Researcher: The target is a PBS lyase HEAT domain protein repeat-containing protein from Euryarchaeota: MTRRIDIDTMRRRRDIDGLVTALFEPEEIVRLTAVDALGSVGDERALEPLERLKFSDSDAGVRRAASFAHARVVGRLADRKSAEGRSRES

The starting design is a 65-residue minibinder: SLSPEAIELADRFMKQDKRAKETGDPKDKAEAQRLFMALQRAAIAAMKSGRTDDAKYILSVFLNN

Here is the predicted structure of the unmutated complex.
Amino acid sequence: MTRRIDIDTMRRRRDIDGLVTALFEPEEIVRLTAVDALGSVGDERALEPLERLKFSDSDAGVRRAASFAHARVVGRLADRKSAEGRSRES
Amino acid sequence: SLSPEAIELADRFMKQDKRAKETGDPKDKAEAQRLFMALQRAAIAAMKSGRTDDAKYILSVFLNN
């Protein structure tokens, strides 16, 4: 029985752990799709997996896509931290 | 079999990527990255819609950068 990976559903549900697991799929297009999804909705859990793909994936397209997605996640986390610093929660 | 849009987008990316490497200009690098993202999303959409020739072509472009 072939396992089905539904990255679109994982993205909509913000299933970051599921998306990170999809980065290890053998098919390049599946890895590219998961990388794009993590760039859009990923959090700190995606940083190490994306950095690993950026340097070690066998496919140059996946490596380049992972580099961009990693930068998007970093930027999103940095923006979130800046917003928290301005917010006076008490 | 290959759509003219996939061929044209890949050609624009390859030309711009070469330009960005030659100039090192941040504007050229940013444009190359925008075209790369467009190609990535085109490959994803092609696979979803059964246009596997377009997807395979785009993936082959990534093998050369």

How does it sit on the target?

Modeller: The binder has three helices, but the prediction cannot place it reliably against the target. All structures and effects on binding discussed here come from computation rather than experiment.

Researcher: What does Asp17→Leu do in the binder's first helix?

Modeller: That mutant is inferior to the start by the score. It trades a negative charge for a hydrophobic side chain, but neither design has a dependable pose, so contacts cannot explain the drop.

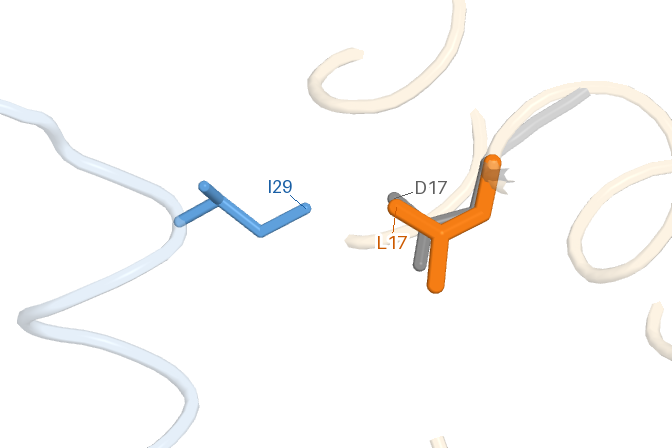
Asp17→Leu near target Ile29, with the old binder laid onto the new pose, the old side chain gray, the new one orange and target residues blue. The close-ups each come from a single predicted structure, whose polar contacts are dashed; some don't hold up in repeat predictions, and the text doesn't count them.

Researcher: And Leu59→Arg, in the third helix?

Modeller: It too is inferior by the score, so the start stands. A long, positive side chain replaces a hydrophobic one, and the binder's placement remains uncertain.

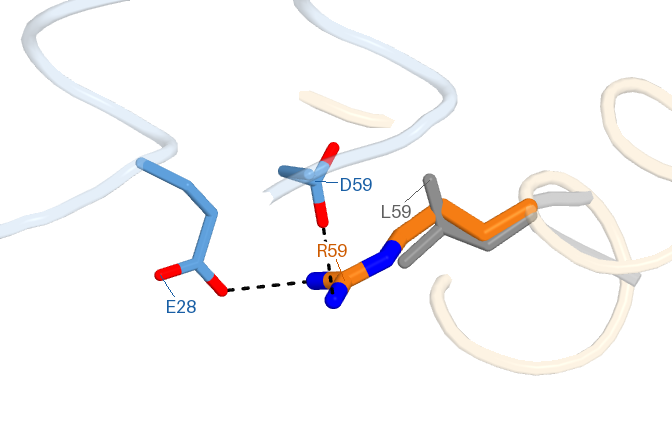
Leu59→Arg near target Glu28 and Asp59, with the old binder laid onto the new pose.

Researcher: What about Ala55→Val, in the same helix?

Modeller: This mutant is superior by the score and becomes the best design so far. A credible pose emerges, with Val55 resting against target Ile29. Valine's two extra methyl groups probably reach a hydrophobic surface that alanine cannot.

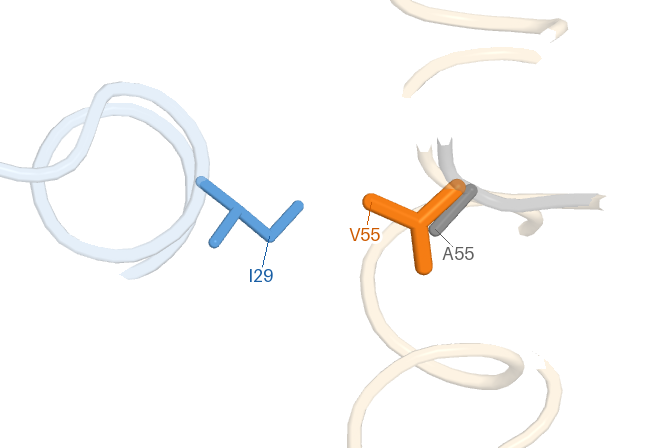
Ala55→Val beside target Ile29.

Researcher: With Val55 kept, how does Phe62→Leu fare?

Modeller: By the score it is far inferior. Phe62, in the third helix, lies against target Leu32 and Gly61, and with leucine the pose becomes unreliable. Glycine leaves the target backbone exposed, and a broad ring may cover it better than a smaller, branched side chain.

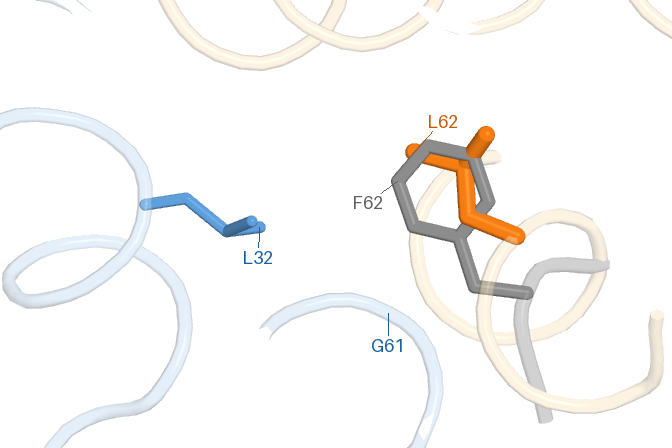
Phe62→Leu near target Leu32 and Gly61, with the mutant laid onto the earlier design's pose.

Researcher: What if Asp17→Ser and Leu59→Phe come together?

Modeller: The pair is inferior by the score. Beforehand, Asp17 forms a salt bridge with target Arg64, and Leu59 leans on target Glu28. Afterwards there is no clear placement. Serine lacks the charge and phenylalanine may be too bulky, but their effects cannot be separated.

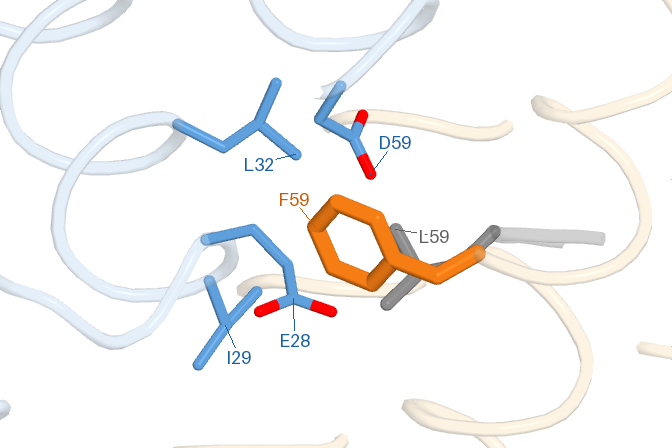
Leu59→Phe among target Glu28, Ile29, Leu32 and Asp59.

Researcher: And Arg41→Val with Phe62→Asp?

Modeller: That combination is far inferior by the score, and its pose is unresolved. It removes the second helix's Arg41, which packs against target Asp36 and forms a salt bridge with it, despite the like charge of target Arg72 nearby. It also swaps the ring covering target Leu32 and Gly61 for a carboxylate, which is costly to bury. Either could hurt.

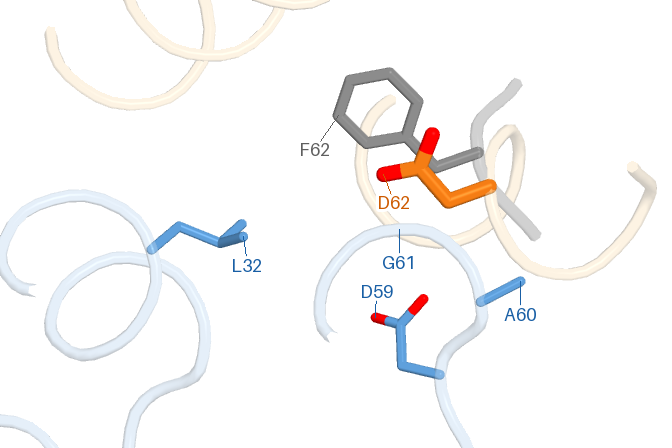
Phe62→Asp near target Leu32, Asp59, Ala60 and Gly61.

Researcher: How about Asp17→Glu with Ile44→Arg?

Modeller: This one is also far inferior by the score. Ile44, in the second helix, fits against target Thr33 and Asp36, whereas the mutant cannot be placed with confidence. Arginine may crowd that spot, or the longer glutamate may misalign the salt bridge to target Arg64.

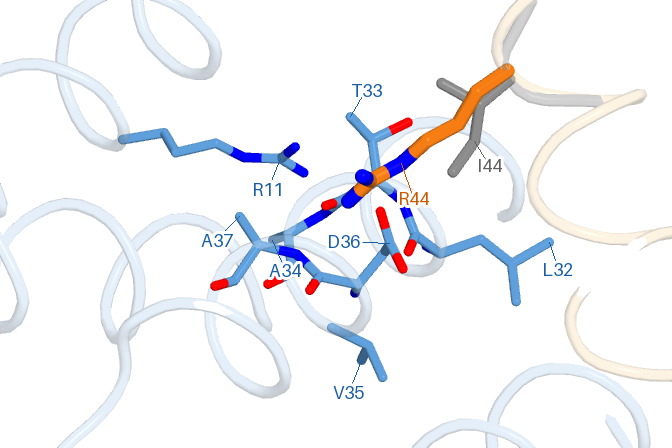
Ile44→Arg near target Thr33, Asp36 and their neighbours, with the mutant laid onto the earlier design's pose.

Researcher: What comes of Met47→Phe and Ser49→Ala, in the second helix?

Modeller: Together they are superior by the score, and both are carried forward. Met47 touches target Ile29, while Phe47 reaches target Val30 as well. Position 49 makes no lasting target contact either way, though alanine generally favors a helix. Broader packing, a steadier helix or both could account for the gain.

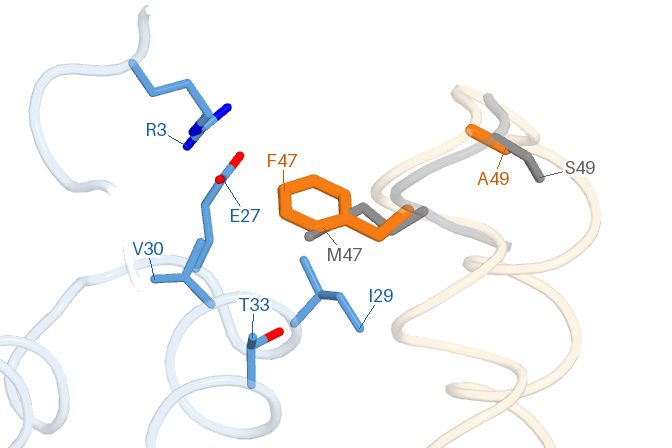
Met47→Phe and Ser49→Ala with target Arg3, Glu27, Ile29, Val30 and Thr33.

Researcher: From there, what does Phe47→Ile do?

Modeller: The result is far inferior by the score. The ring's packing on target Ile29 and Val30 gives way to an uncertain pose. Isoleucine is also hydrophobic, so the trouble may be its shape, which branches right next to the backbone.

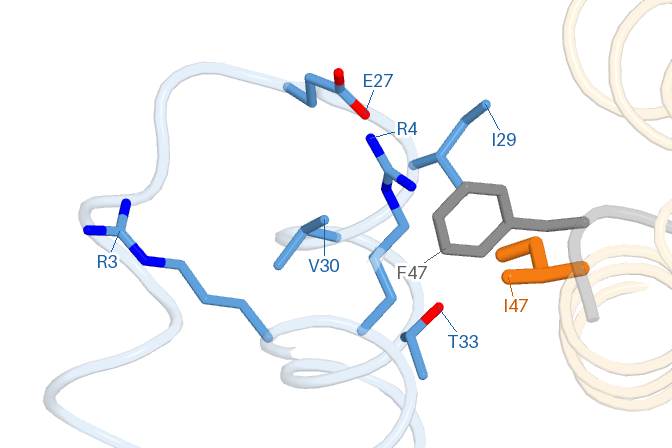
Phe47→Ile near target Ile29, Val30 and surrounding residues.

Researcher: And Leu63→Asn, near the end of the third helix?

Modeller: By the score this mutant is far superior, making it the best design so far. Leu63 has no consistent partner on the target, but Asn63 hydrogen-bonds to target Glu28 and the backbone of target Ala60. A short amide seems to suit this polar edge better than an unused hydrophobic group.

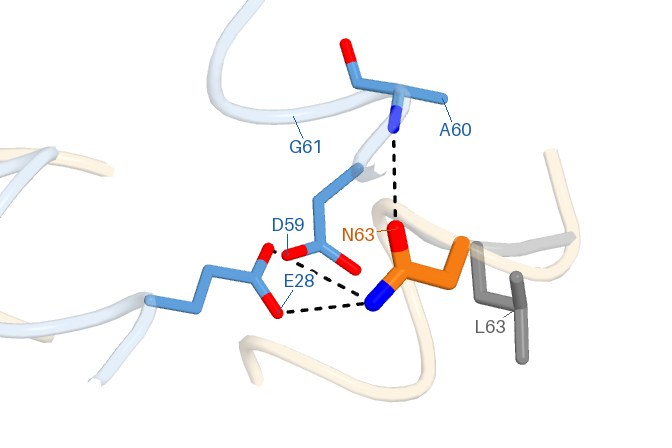
Leu63→Asn with target Glu28, Asp59, Ala60 and Gly61.

Researcher: What happens with Phe13→Trp, in the first helix?

Modeller: It is about level by the score, so Phe13 stays. Phenylalanine lies along target Arg64, whereas tryptophan only grazes it, and binder Lys21 now comes near that same positive residue. The larger ring brings no apparent benefit.

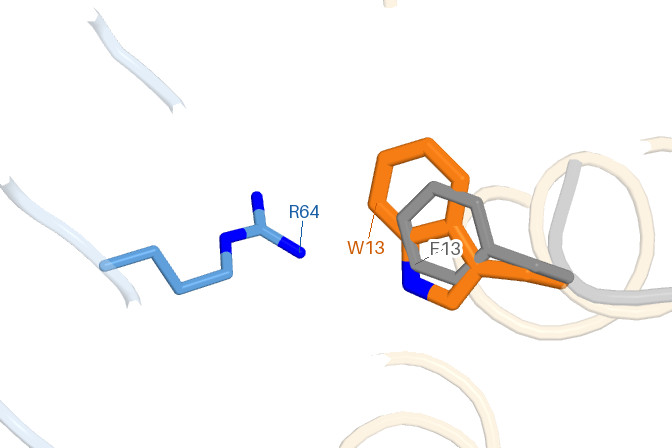
Phe13→Trp beside target Arg64.

Researcher: What about Phe47→Asn together with Asn63→Arg?

Modeller: That mutant is superior by the score, and both mutations are kept. Phe47 by now touches target Arg4, Ile29 and Val30, while Asn47 retains only Ile29. Arg63 gives up both hydrogen bonds of Asn63 and finds no regular partner. The contacts do not explain this gain, and neither mutation can be credited alone.

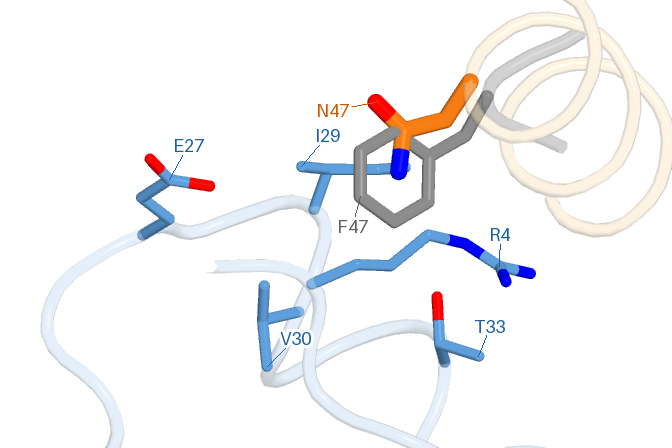
Phe47→Asn with target Arg4, Glu27, Ile29, Val30 and Thr33.

Researcher: How do Ala43→Ile and Lys48→Glu fare in the second helix?

Modeller: They are far inferior by the score to the best design so far. Ile43 presses on target Ile29, which Ala43 only brushes, but binder Val55 loses its contact there. Glu48 also forfeits the salt bridge from Lys48 to target Asp8. Displacing Val55 and reversing the charge are both plausible causes.

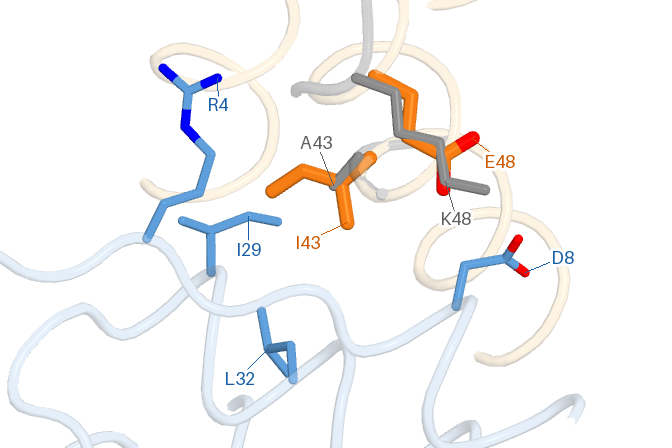
Ala43→Ile and Lys48→Glu with target Arg4, Asp8, Ile29 and Leu32.

Researcher: And Arg41→Pro with Arg63→Gln?

Modeller: Again the mutant is far inferior by the score. Gln63 gains a hydrogen bond to target Asp59, and binder Gln33 gains one to target Arg64, but Pro41 loses arginine's packing and salt bridge with target Asp36. That loss, plus proline's tendency to break helices, may outweigh the new bonds, though neither mutation is isolated.

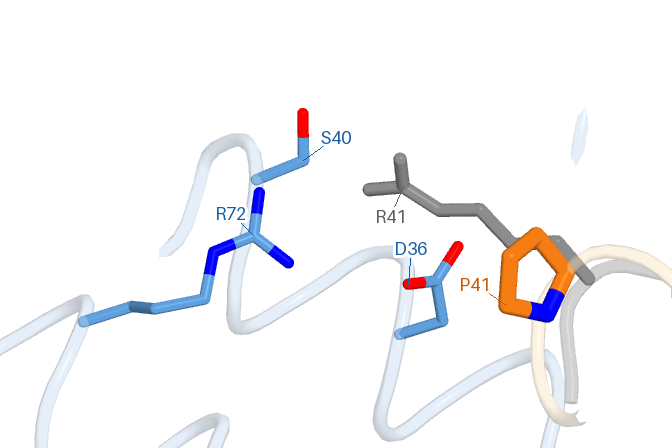
Arg41→Pro near target Asp36, Ser40 and Arg72.

Researcher: What of Phe36→Trp and Gln40→Val, in the middle of the second helix?

Modeller: By the score, this pair is far inferior. Trp36 covers target Gly61, Arg64 and Ala65 as Phe36 does. Val40 hardly reaches target Leu32 and cannot make glutamine's hydrogen bond to its backbone, although binder Gln33 gains a bond to target Arg64. The lost backbone bond or the bulkier ring could be responsible.

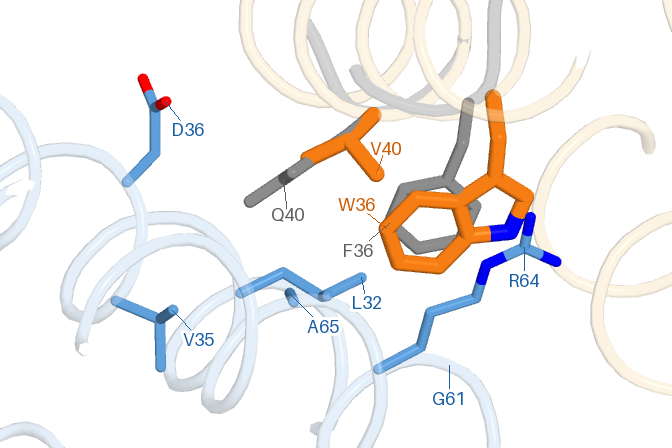
Phe36→Trp and Gln40→Val with target Leu32, Val35, Asp36, Gly61, Arg64 and Ala65.

Researcher: How does Val55→Met compare?

Modeller: The two are roughly equal by the score, and Val55 stays. Both side chains rest on target Ile29, which suggests that reaching it matters more than the exact shape.

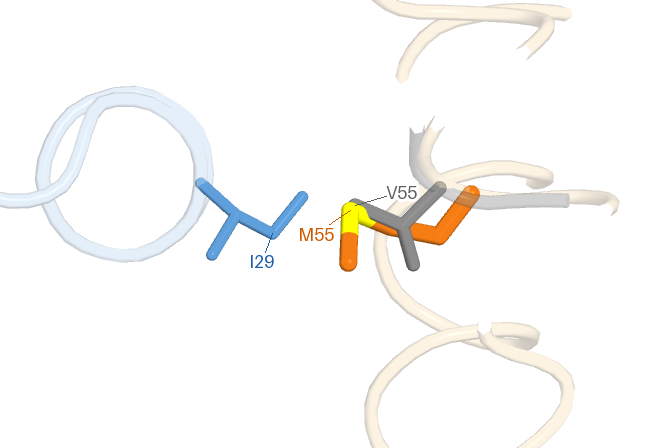
Val55→Met beside target Ile29.

Researcher: And Lys48→Arg?

Modeller: It is essentially tied by the score, so Lys48 remains. Arginine preserves the salt bridge to target Asp8, and either positive side chain appears to serve.

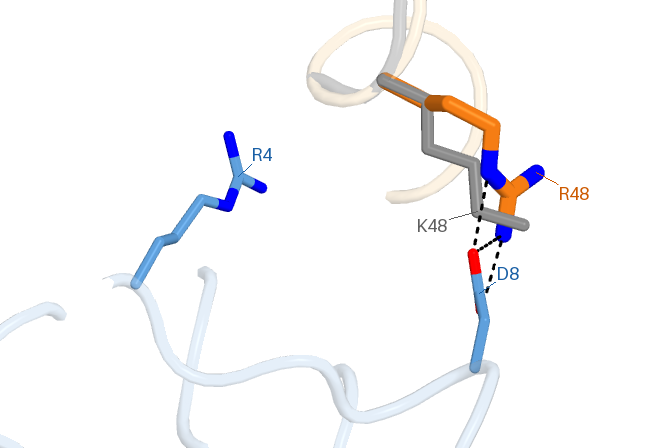
Lys48→Arg near target Arg4 and Asp8.

Researcher: Which design is best overall?

Modeller: The one carrying Met47→Asn, Ser49→Ala, Ala55→Val and Leu63→Arg relative to the start. It is far superior to the start by the score, and its interface is predicted with confidence. Its sequence is: SLSPEAIELADRFMKQDKRAKETGDPKDKAEAQRLFMALQRAAIAANKAGRTDDVKYILSVFRNN

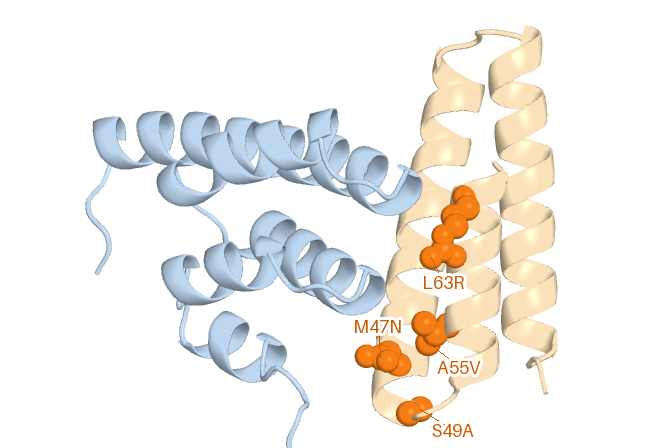
The whole final complex, with the target pale blue, the binder pale orange and the side chains that differ from the start as orange spheres.

Researcher: So what does this target want from a binder?

Modeller: The predictions favor hydrophobic cover along the target's helices. Binder position 55 needs enough reach for target Ile29, as valine or methionine provides, and position 62 prefers phenylalanine over target Leu32 and Gly61. Binder Phe36 covers target Gly61, Arg64 and Ala65, and binder Ile44 meets target Thr33 and Asp36. Binder Phe13, Gln33 and Leu59 lie against target Arg64, Phe68 and Glu28, respectively.

Around that packing, the favored designs match charges: binder Asp17 with target Arg64, binder Arg41 with target Asp36, and lysine or arginine at binder position 48 with target Asp8. Binder Gln40 adds a hydrogen bond to the backbone of target Leu32. Much of the evidence for these comes from paired mutations, so their individual worth is uncertain. At binder positions 47 and 63, asparagine and arginine together do best, for reasons the contacts leave open.

The predictions argue against leucine at binder positions 17, 62 or 63, isoleucine at 47 and arginine at 59. More tentatively, they disfavor breaking the salt bridges, putting charges at 44 or 62, crowding Val55 from position 43, or placing proline in the second helix.